# An antibody interface on NADH dehydrogenase 1 alpha subcomplex subunit 5

A largely helical surface poses a chemical problem: much of its backbone is already hydrogen-bonded, so a binder must work with side chains that mix oily, aromatic and charged groups at close range. Such was the site on NADH dehydrogenase [ubiquinone] 1 alpha subcomplex subunit 5, from Boreoeutheria. All structures and outcomes below were computed, and none was measured in an assay.

Target sequence: MAGLLKKTTGLVGLAVCESPHKRLRILYTKILHVVQQMPKSAAYRKYTEQITNEKLSMVKVESDVKKLEDQLQGGQIEEVILQAENELSWQEK

Starting antibody Fv: VH: QVQLVQSGAEVKKPGSSVKVSCKASGYTINNYYLNWVRQAPGQGLEWMGRVLDGYNKIDYAEKFKKRVTITADKSTSTAYMELSSLRSEDTAVYYCARTDGLHLYLDYWGQGTLVTVSS VL: EIVLTQSPDFQSVTPKEKVTITCSANSAVYWIYWYQQKPDQSPKLWVHGANNLASGVPSRFSGSGSGTDFTLTINSLEAEDAATYYCHHNRRSSQTFGGGTKVEIK

Numbering ran sequentially along each chain. Each round applied script-chosen edits to the running best and was judged against it.

## The heavy-chain CDR3 and the light-chain loops

In round 1, heavy-chain G26P + D100E + Y105N was predicted to be tolerated, leaving the running best unchanged. Glutamate at position 100, like aspartate, held a negative charge near target E87, so the likely repulsion remained. The other edits removed only glancing contacts with target W90 and Y47.

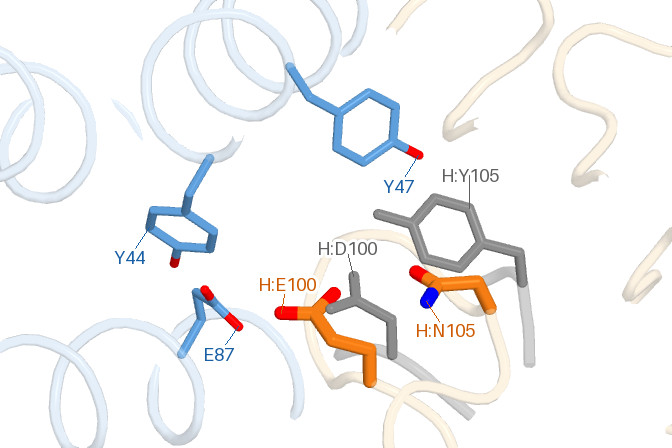
Heavy-chain D100E + Y105N near target Y44, Y47 and E87, with old side chains gray, new ones orange and target residues blue. Dashes in these pictures mark polar contacts in a single prediction; the text goes by what most predictions agree on, which may be fewer bonds.

Round 2, heavy-chain G101P with light-chain L53P + R92H, was predicted to be advantageous and became the running best. In CDR3, heavy-chain P101 rested against target Q83 and E87, which glycine had only grazed. Light-chain R92 had formed a salt bridge with target D70 but lay near the like-charged K66. Histidine traded that mixed arrangement for hydrogen bonds to the target backbone at Q73 and G75, while light-chain P53 stayed peripheral. Closer packing and reduced repulsion may both have contributed.

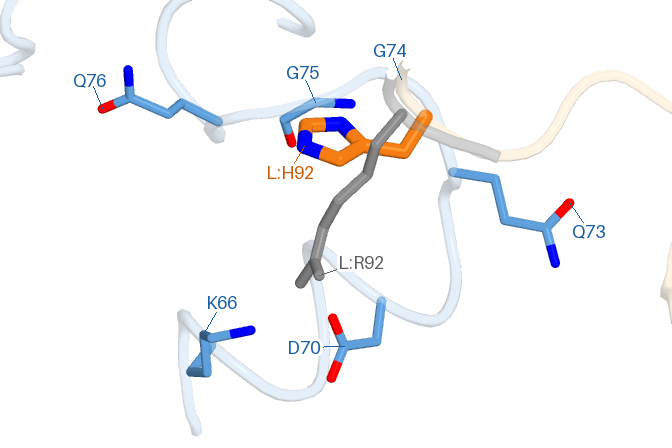
Light-chain R92H beside target K66, D70, Q73 and G75.

Heavy-chain H103W with light-chain R91N, in round 3, was less likely to bind, by the model, and was discarded. The histidine had nestled among target Y44, Y47, T48 and I51, hydrogen-bonding to T48, whereas the bulkier tryptophan kept only I51. Heavy-chain Y105 also lost its hold on target Y47, and light-chain position 91 its faint contact with target Q73. This combination seemed to fit the helix less well.

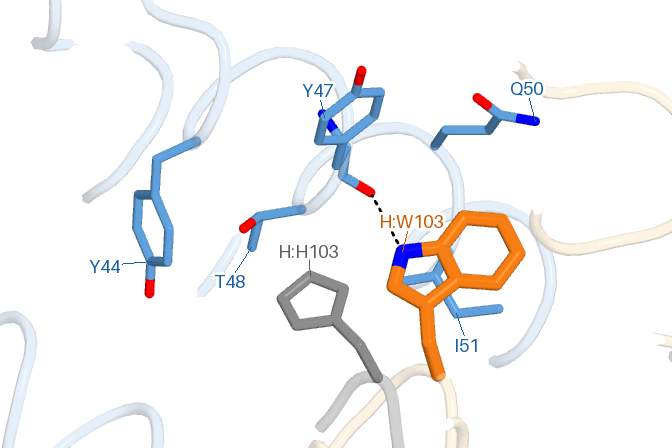
Heavy-chain H103W among target Y44, Y47, T48 and I51.

## The rim and the central helix

Round 4 combined heavy-chain N31G + D53L with light-chain S55E, a set predicted to be helpful and carried forward. The longer light-chain E55, in CDR2, reached target A43 and hydrogen-bonded to its backbone, where serine had scarcely made contact. Heavy-chain G31 retained the bond to target N86, which came from the backbone and needed no side chain. Heavy-chain position 53 had no stable contact before or after, but heavy-chain Y27 settled against target W90. The additions at the rim plausibly accounted for the gain.

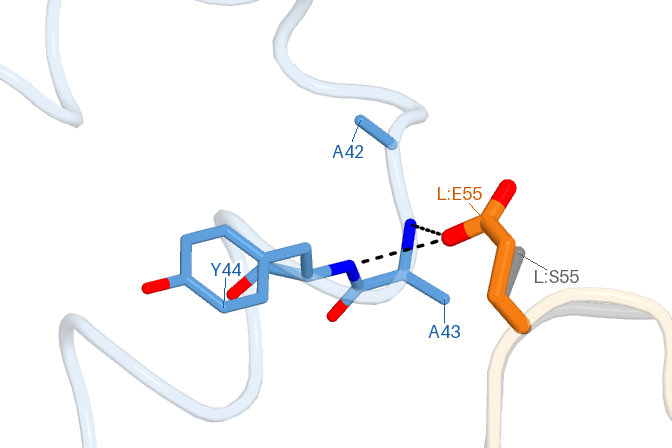
Light-chain S55E beside target A42, A43 and Y44.

Heavy-chain L52F + K57Q with light-chain Y30R was predicted to be harmless in round 5, and the running best stood. Heavy-chain F52 gained hydrophobic contact with target L82, while Q57 gave up the lysine's contacts with target L11 and E79. Light-chain R30 replaced ring packing on target Q71 with a bond to its backbone and contact with M58. Gains and losses apparently cancelled.

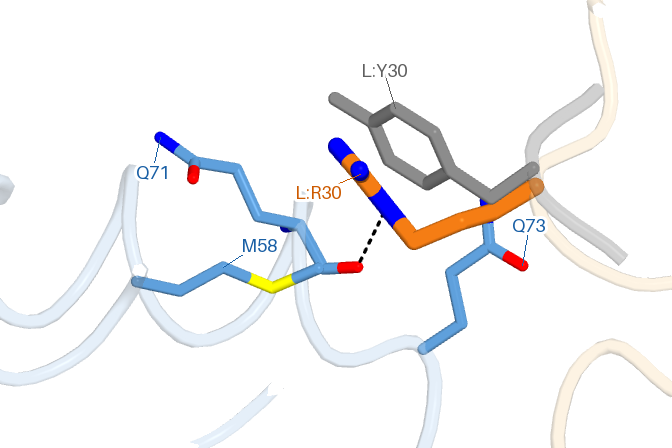
Light-chain Y30R near target M58, Q71 and Q73.

In round 6, heavy-chain H103W + Y105N with light-chain N51Q was more likely to bind, by the model, and became the running best. This time the tryptophan lay against both target Y47 and I51 and hydrogen-bonded to the Y47 backbone. Heavy-chain N105 relinquished the tyrosine's contacts with Y47, light-chain Q51 made no lasting contact, and heavy-chain T28 gained a bond to target K93. Shrinking position 105 may have made room for the tryptophan, although other residues also differed from round 3.

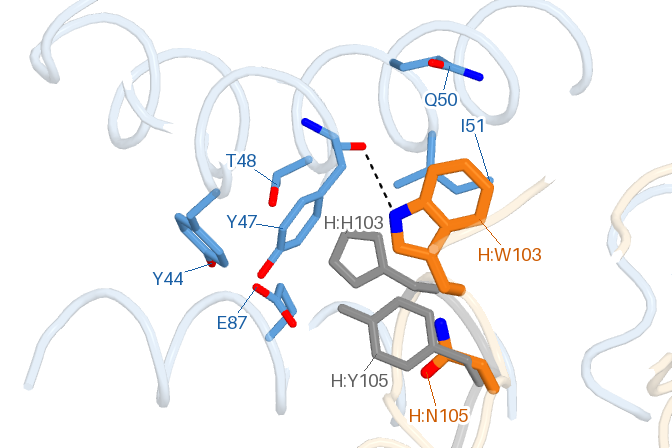
Heavy-chain H103W + Y105N around target Y47, T48 and I51.

## The heavy-chain CDR2 and the patch around target L14

Round 7, heavy-chain Y55S with light-chain N90R, was predicted to be severely damaging and was dropped. The tyrosine had covered target G13, L14 and L82, a nonpolar patch suited to a flat ring because glycine leaves room for close approach. Serine merely brushed target L11 and V12. A new bond from light-chain R90 to the target Q73 backbone apparently could not compensate.

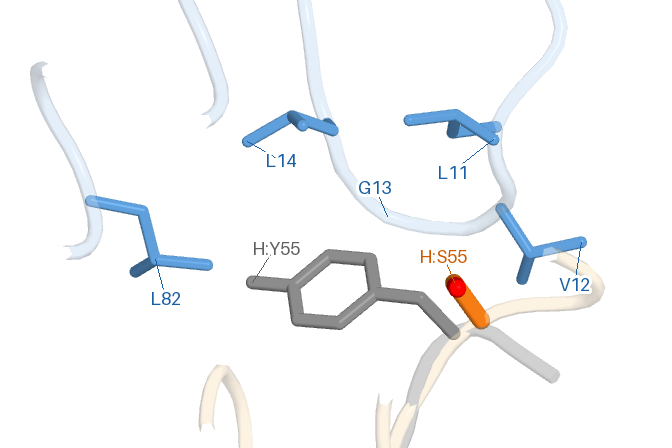
Heavy-chain Y55S near target L11, V12, G13, L14 and L82.

Heavy-chain Y55T + L102P + Y108F, in round 8, was also predicted to be very harmful and was not kept. No reliable binding arrangement emerged, so the new contacts were unknown. Besides the ring at position 55, the edits removed a leucine that had touched target I31, I51 and E87 and bonded through its backbone to target K55. Proline could have distorted that loop. Position 108 had only skimmed target W90.

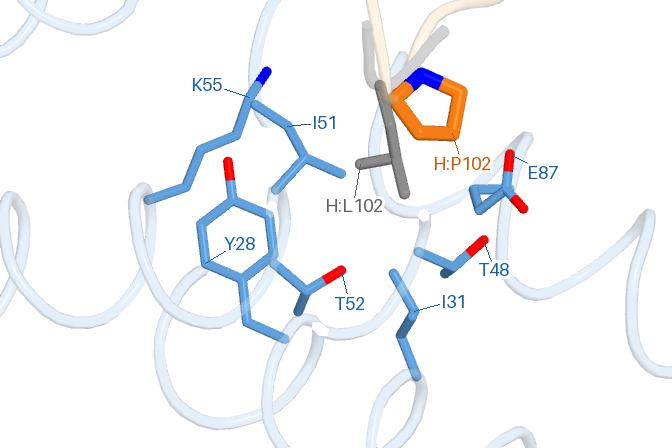
Heavy-chain L102P, laid onto the earlier design's pose, with target I31, I51, K55 and E87.

Round 9 tested heavy-chain G31D + Y55L + P101M, which was less likely to bind, by the model, and was set aside. L55 kept target L14 and L82 but missed G13. D31 touched target N86 without the former backbone bond, and M101 exchanged target E87 for N86. Heavy-chain contacts with target W90 and K93 also disappeared, so the cost may have been spread across the interface.

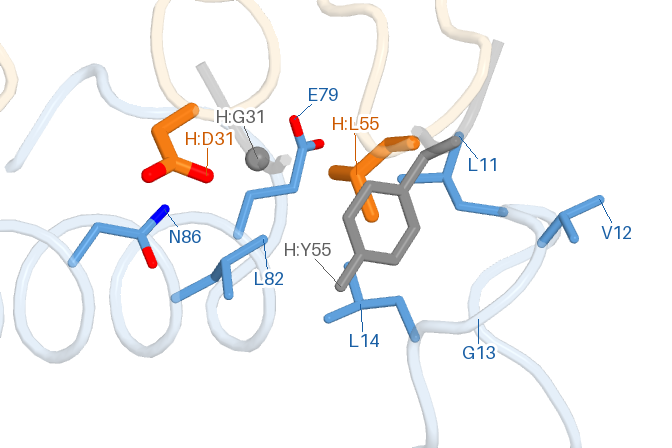
Heavy-chain G31D + Y55L with target G13, L14, L82 and N86.

For heavy-chain Y55N with light-chain E55M, round 10 predicted great damage, and the running best remained. Again the complex could not be placed with confidence. Asparagine was probably too small and polar for the patch, while methionine could not reproduce the glutamate's backbone bond, by then made to target Y44.

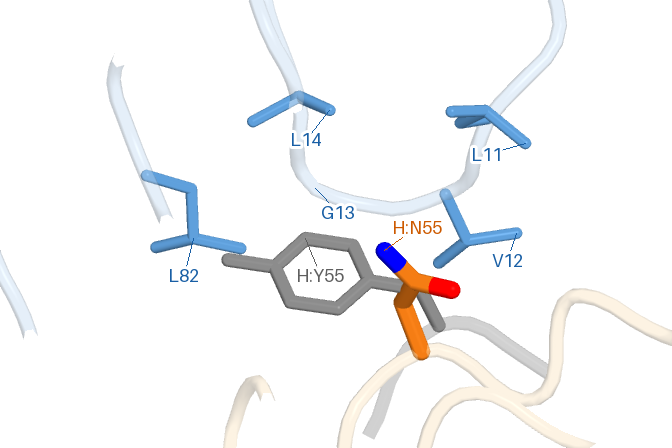
Heavy-chain Y55N with target G13, L14 and L82.

Heavy-chain Y55L with light-chain N52M + H92N was predicted to be harmful in round 11 and was rejected. Here the leucine reached only target G13. Light-chain M52 lay along target K46, Y47 and Q50 but lost the hydrogen bond to Q50, and N92 lost the histidine's hold on target Q73, G74 and G75. Both leucine variants fared less badly than those with small polar residues, suggesting that hydrophobic bulk partly substituted for the ring, though heavy-chain position 55 was never edited alone.

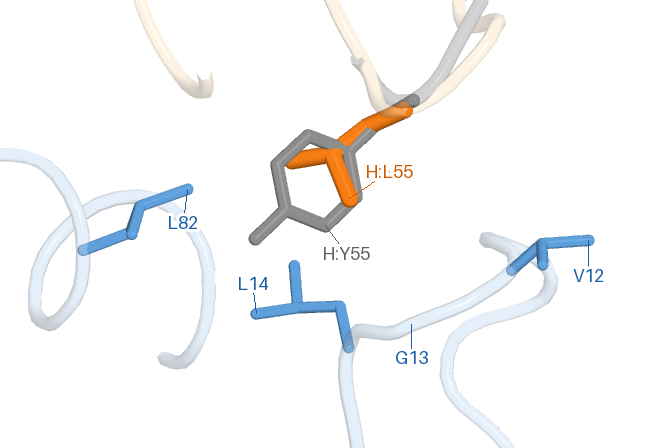
Heavy-chain Y55L beside target V12, G13, L14 and L82.

## The surroundings of target I51 and E87

Round 12, heavy-chain G31D + W103F with light-chain W31Y, was far less likely to bind, by the model, and was not retained. Heavy-chain F103 still touched target Y47 and I51 but had no ring NH for the backbone bond. Light-chain Y31, in CDR1, kept target I51 and the bond to E54 but lost M58. Heavy-chain D31 kept its bond to target N86, although neighbouring contacts with N86, W90 and K93 fell away. The smaller rings may have covered the helix less completely.

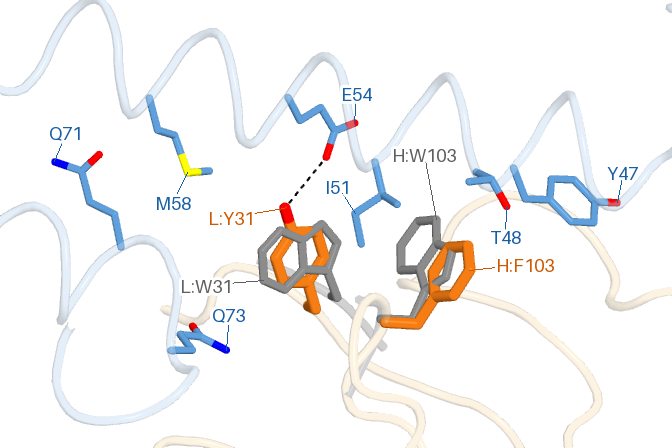
Light-chain W31Y and heavy-chain W103F with target Y47, I51, E54 and M58.

In round 13, heavy-chain D100H with light-chain Y30Q was predicted to be advantageous and became the running best. Histidine removed the negative charge beside target E87 while making only faint contact itself. Light-chain Q30 surrendered the tyrosine's packing on target Q71 and Q73. With no firm contact gained, relief of repulsion was the likeliest explanation, consistent with the lack of change when glutamate preserved the charge in round 1.

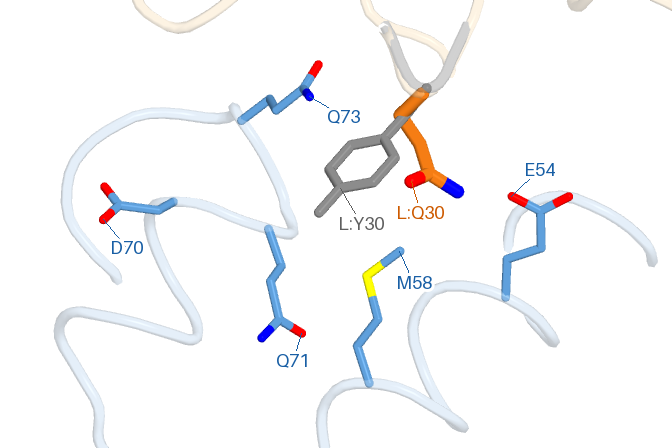
Light-chain Y30Q near target E54, M58, Q71 and Q73.

Heavy-chain K57Y + W103F with light-chain Q51W was predicted to be highly damaging in round 14 and was discarded. Heavy-chain F103 again packed against the helix without bonding to the target Y47 backbone. Heavy-chain Y57 kept target L11 but lost E79, and light-chain W51 only grazed target Q50 and E54. Light-chain E55 also lost its bond to target Y44. Since lysine 57 had been replaced without harm in round 5, the missing hydrogen bonds seemed the likelier cause.

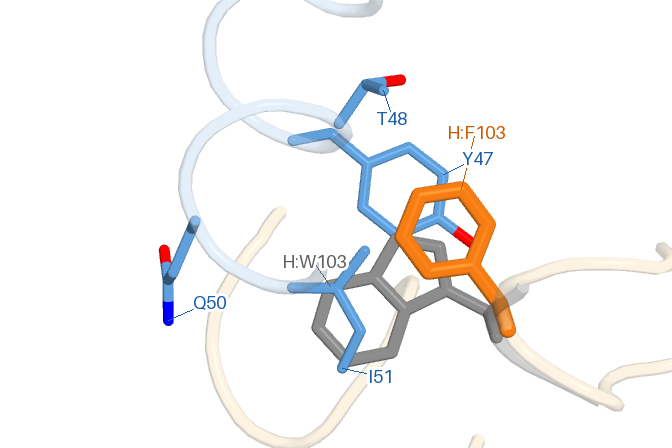
Heavy-chain W103F against target Y47, T48, Q50 and I51.

Round 15, heavy-chain Y32F + Y33D with light-chain W31F, was much less likely to bind, by the model, and left the running best in place. Heavy-chain F32 preserved contact with target N86, but D33 lost the tyrosine's bond to target E79 and introduced a like charge. Light-chain F31 kept target I51, lost M58 and Q73, and could not hydrogen-bond to E54. These losses presumably outweighed a new salt bridge between heavy-chain K57 and target E79.

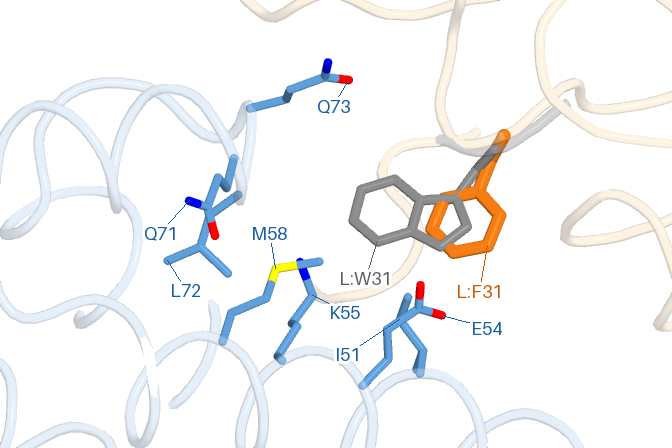
Light-chain W31F among target I51, E54, M58 and Q73.

## What the target asked of a binder

The best design came from round 13. It carried heavy-chain N31G + D53L + D100H + G101P + H103W + Y105N and light-chain Y30Q + N51Q + L53P + S55E + R92H. By the model, it was far more likely to bind than the start, and its interface was predicted with confidence.

Final design: VH: QVQLVQSGAEVKKPGSSVKVSCKASGYTINGYYLNWVRQAPGQGLEWMGRVLLGYNKIDYAEKFKKRVTITADKSTSTAYMELSSLRSEDTAVYYCARTHPLWLNLDYWGQGTLVTVSS VL: EIVLTQSPDFQSVTPKEKVTITCSANSAVQWIYWYQQKPDQSPKLWVHGAQNPAEGVPSRFSGSGSGTDFTLTINSLEAEDAATYYCHHNRHSSQTFGGGTKVEIK

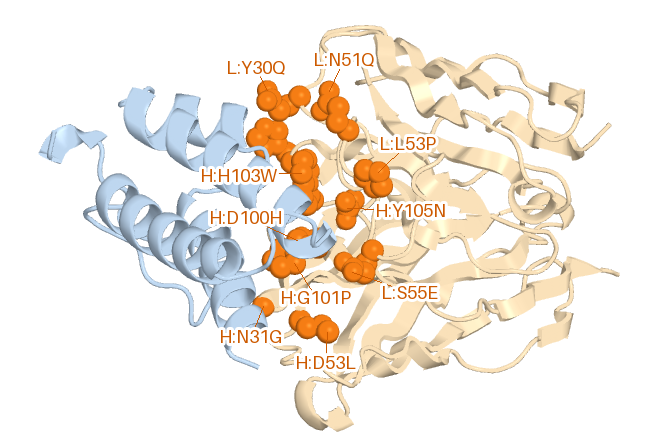
The final complex, with the target pale blue, the binder pale orange and side chains that differ from the start as orange spheres.

Although no edit was tested alone, the predictions favored large aromatics at three positions: heavy-chain Y55 over target G13, L14 and L82, heavy-chain W103 against target Y47 and I51, and light-chain W31 across target I51, E54 and M58. Both tryptophans offered a hydrogen-bond donor as well as surface, and W103 was favored alongside a smaller residue at heavy-chain 105.

Near target E87, the predictions favored a non-acidic residue at heavy-chain 100, followed by the nonpolar P101 and L102. Around the edges, they favored hydrogen-bonding partners: heavy-chain Y33 for target E79, light-chain N52 for target Q50, and light-chain E55 and H92 for the target backbone near Y44 and Q73. They disfavored designs with small polar residues at heavy-chain 55, smaller rings in place of either tryptophan, or acidic side chains facing target E79 and E87.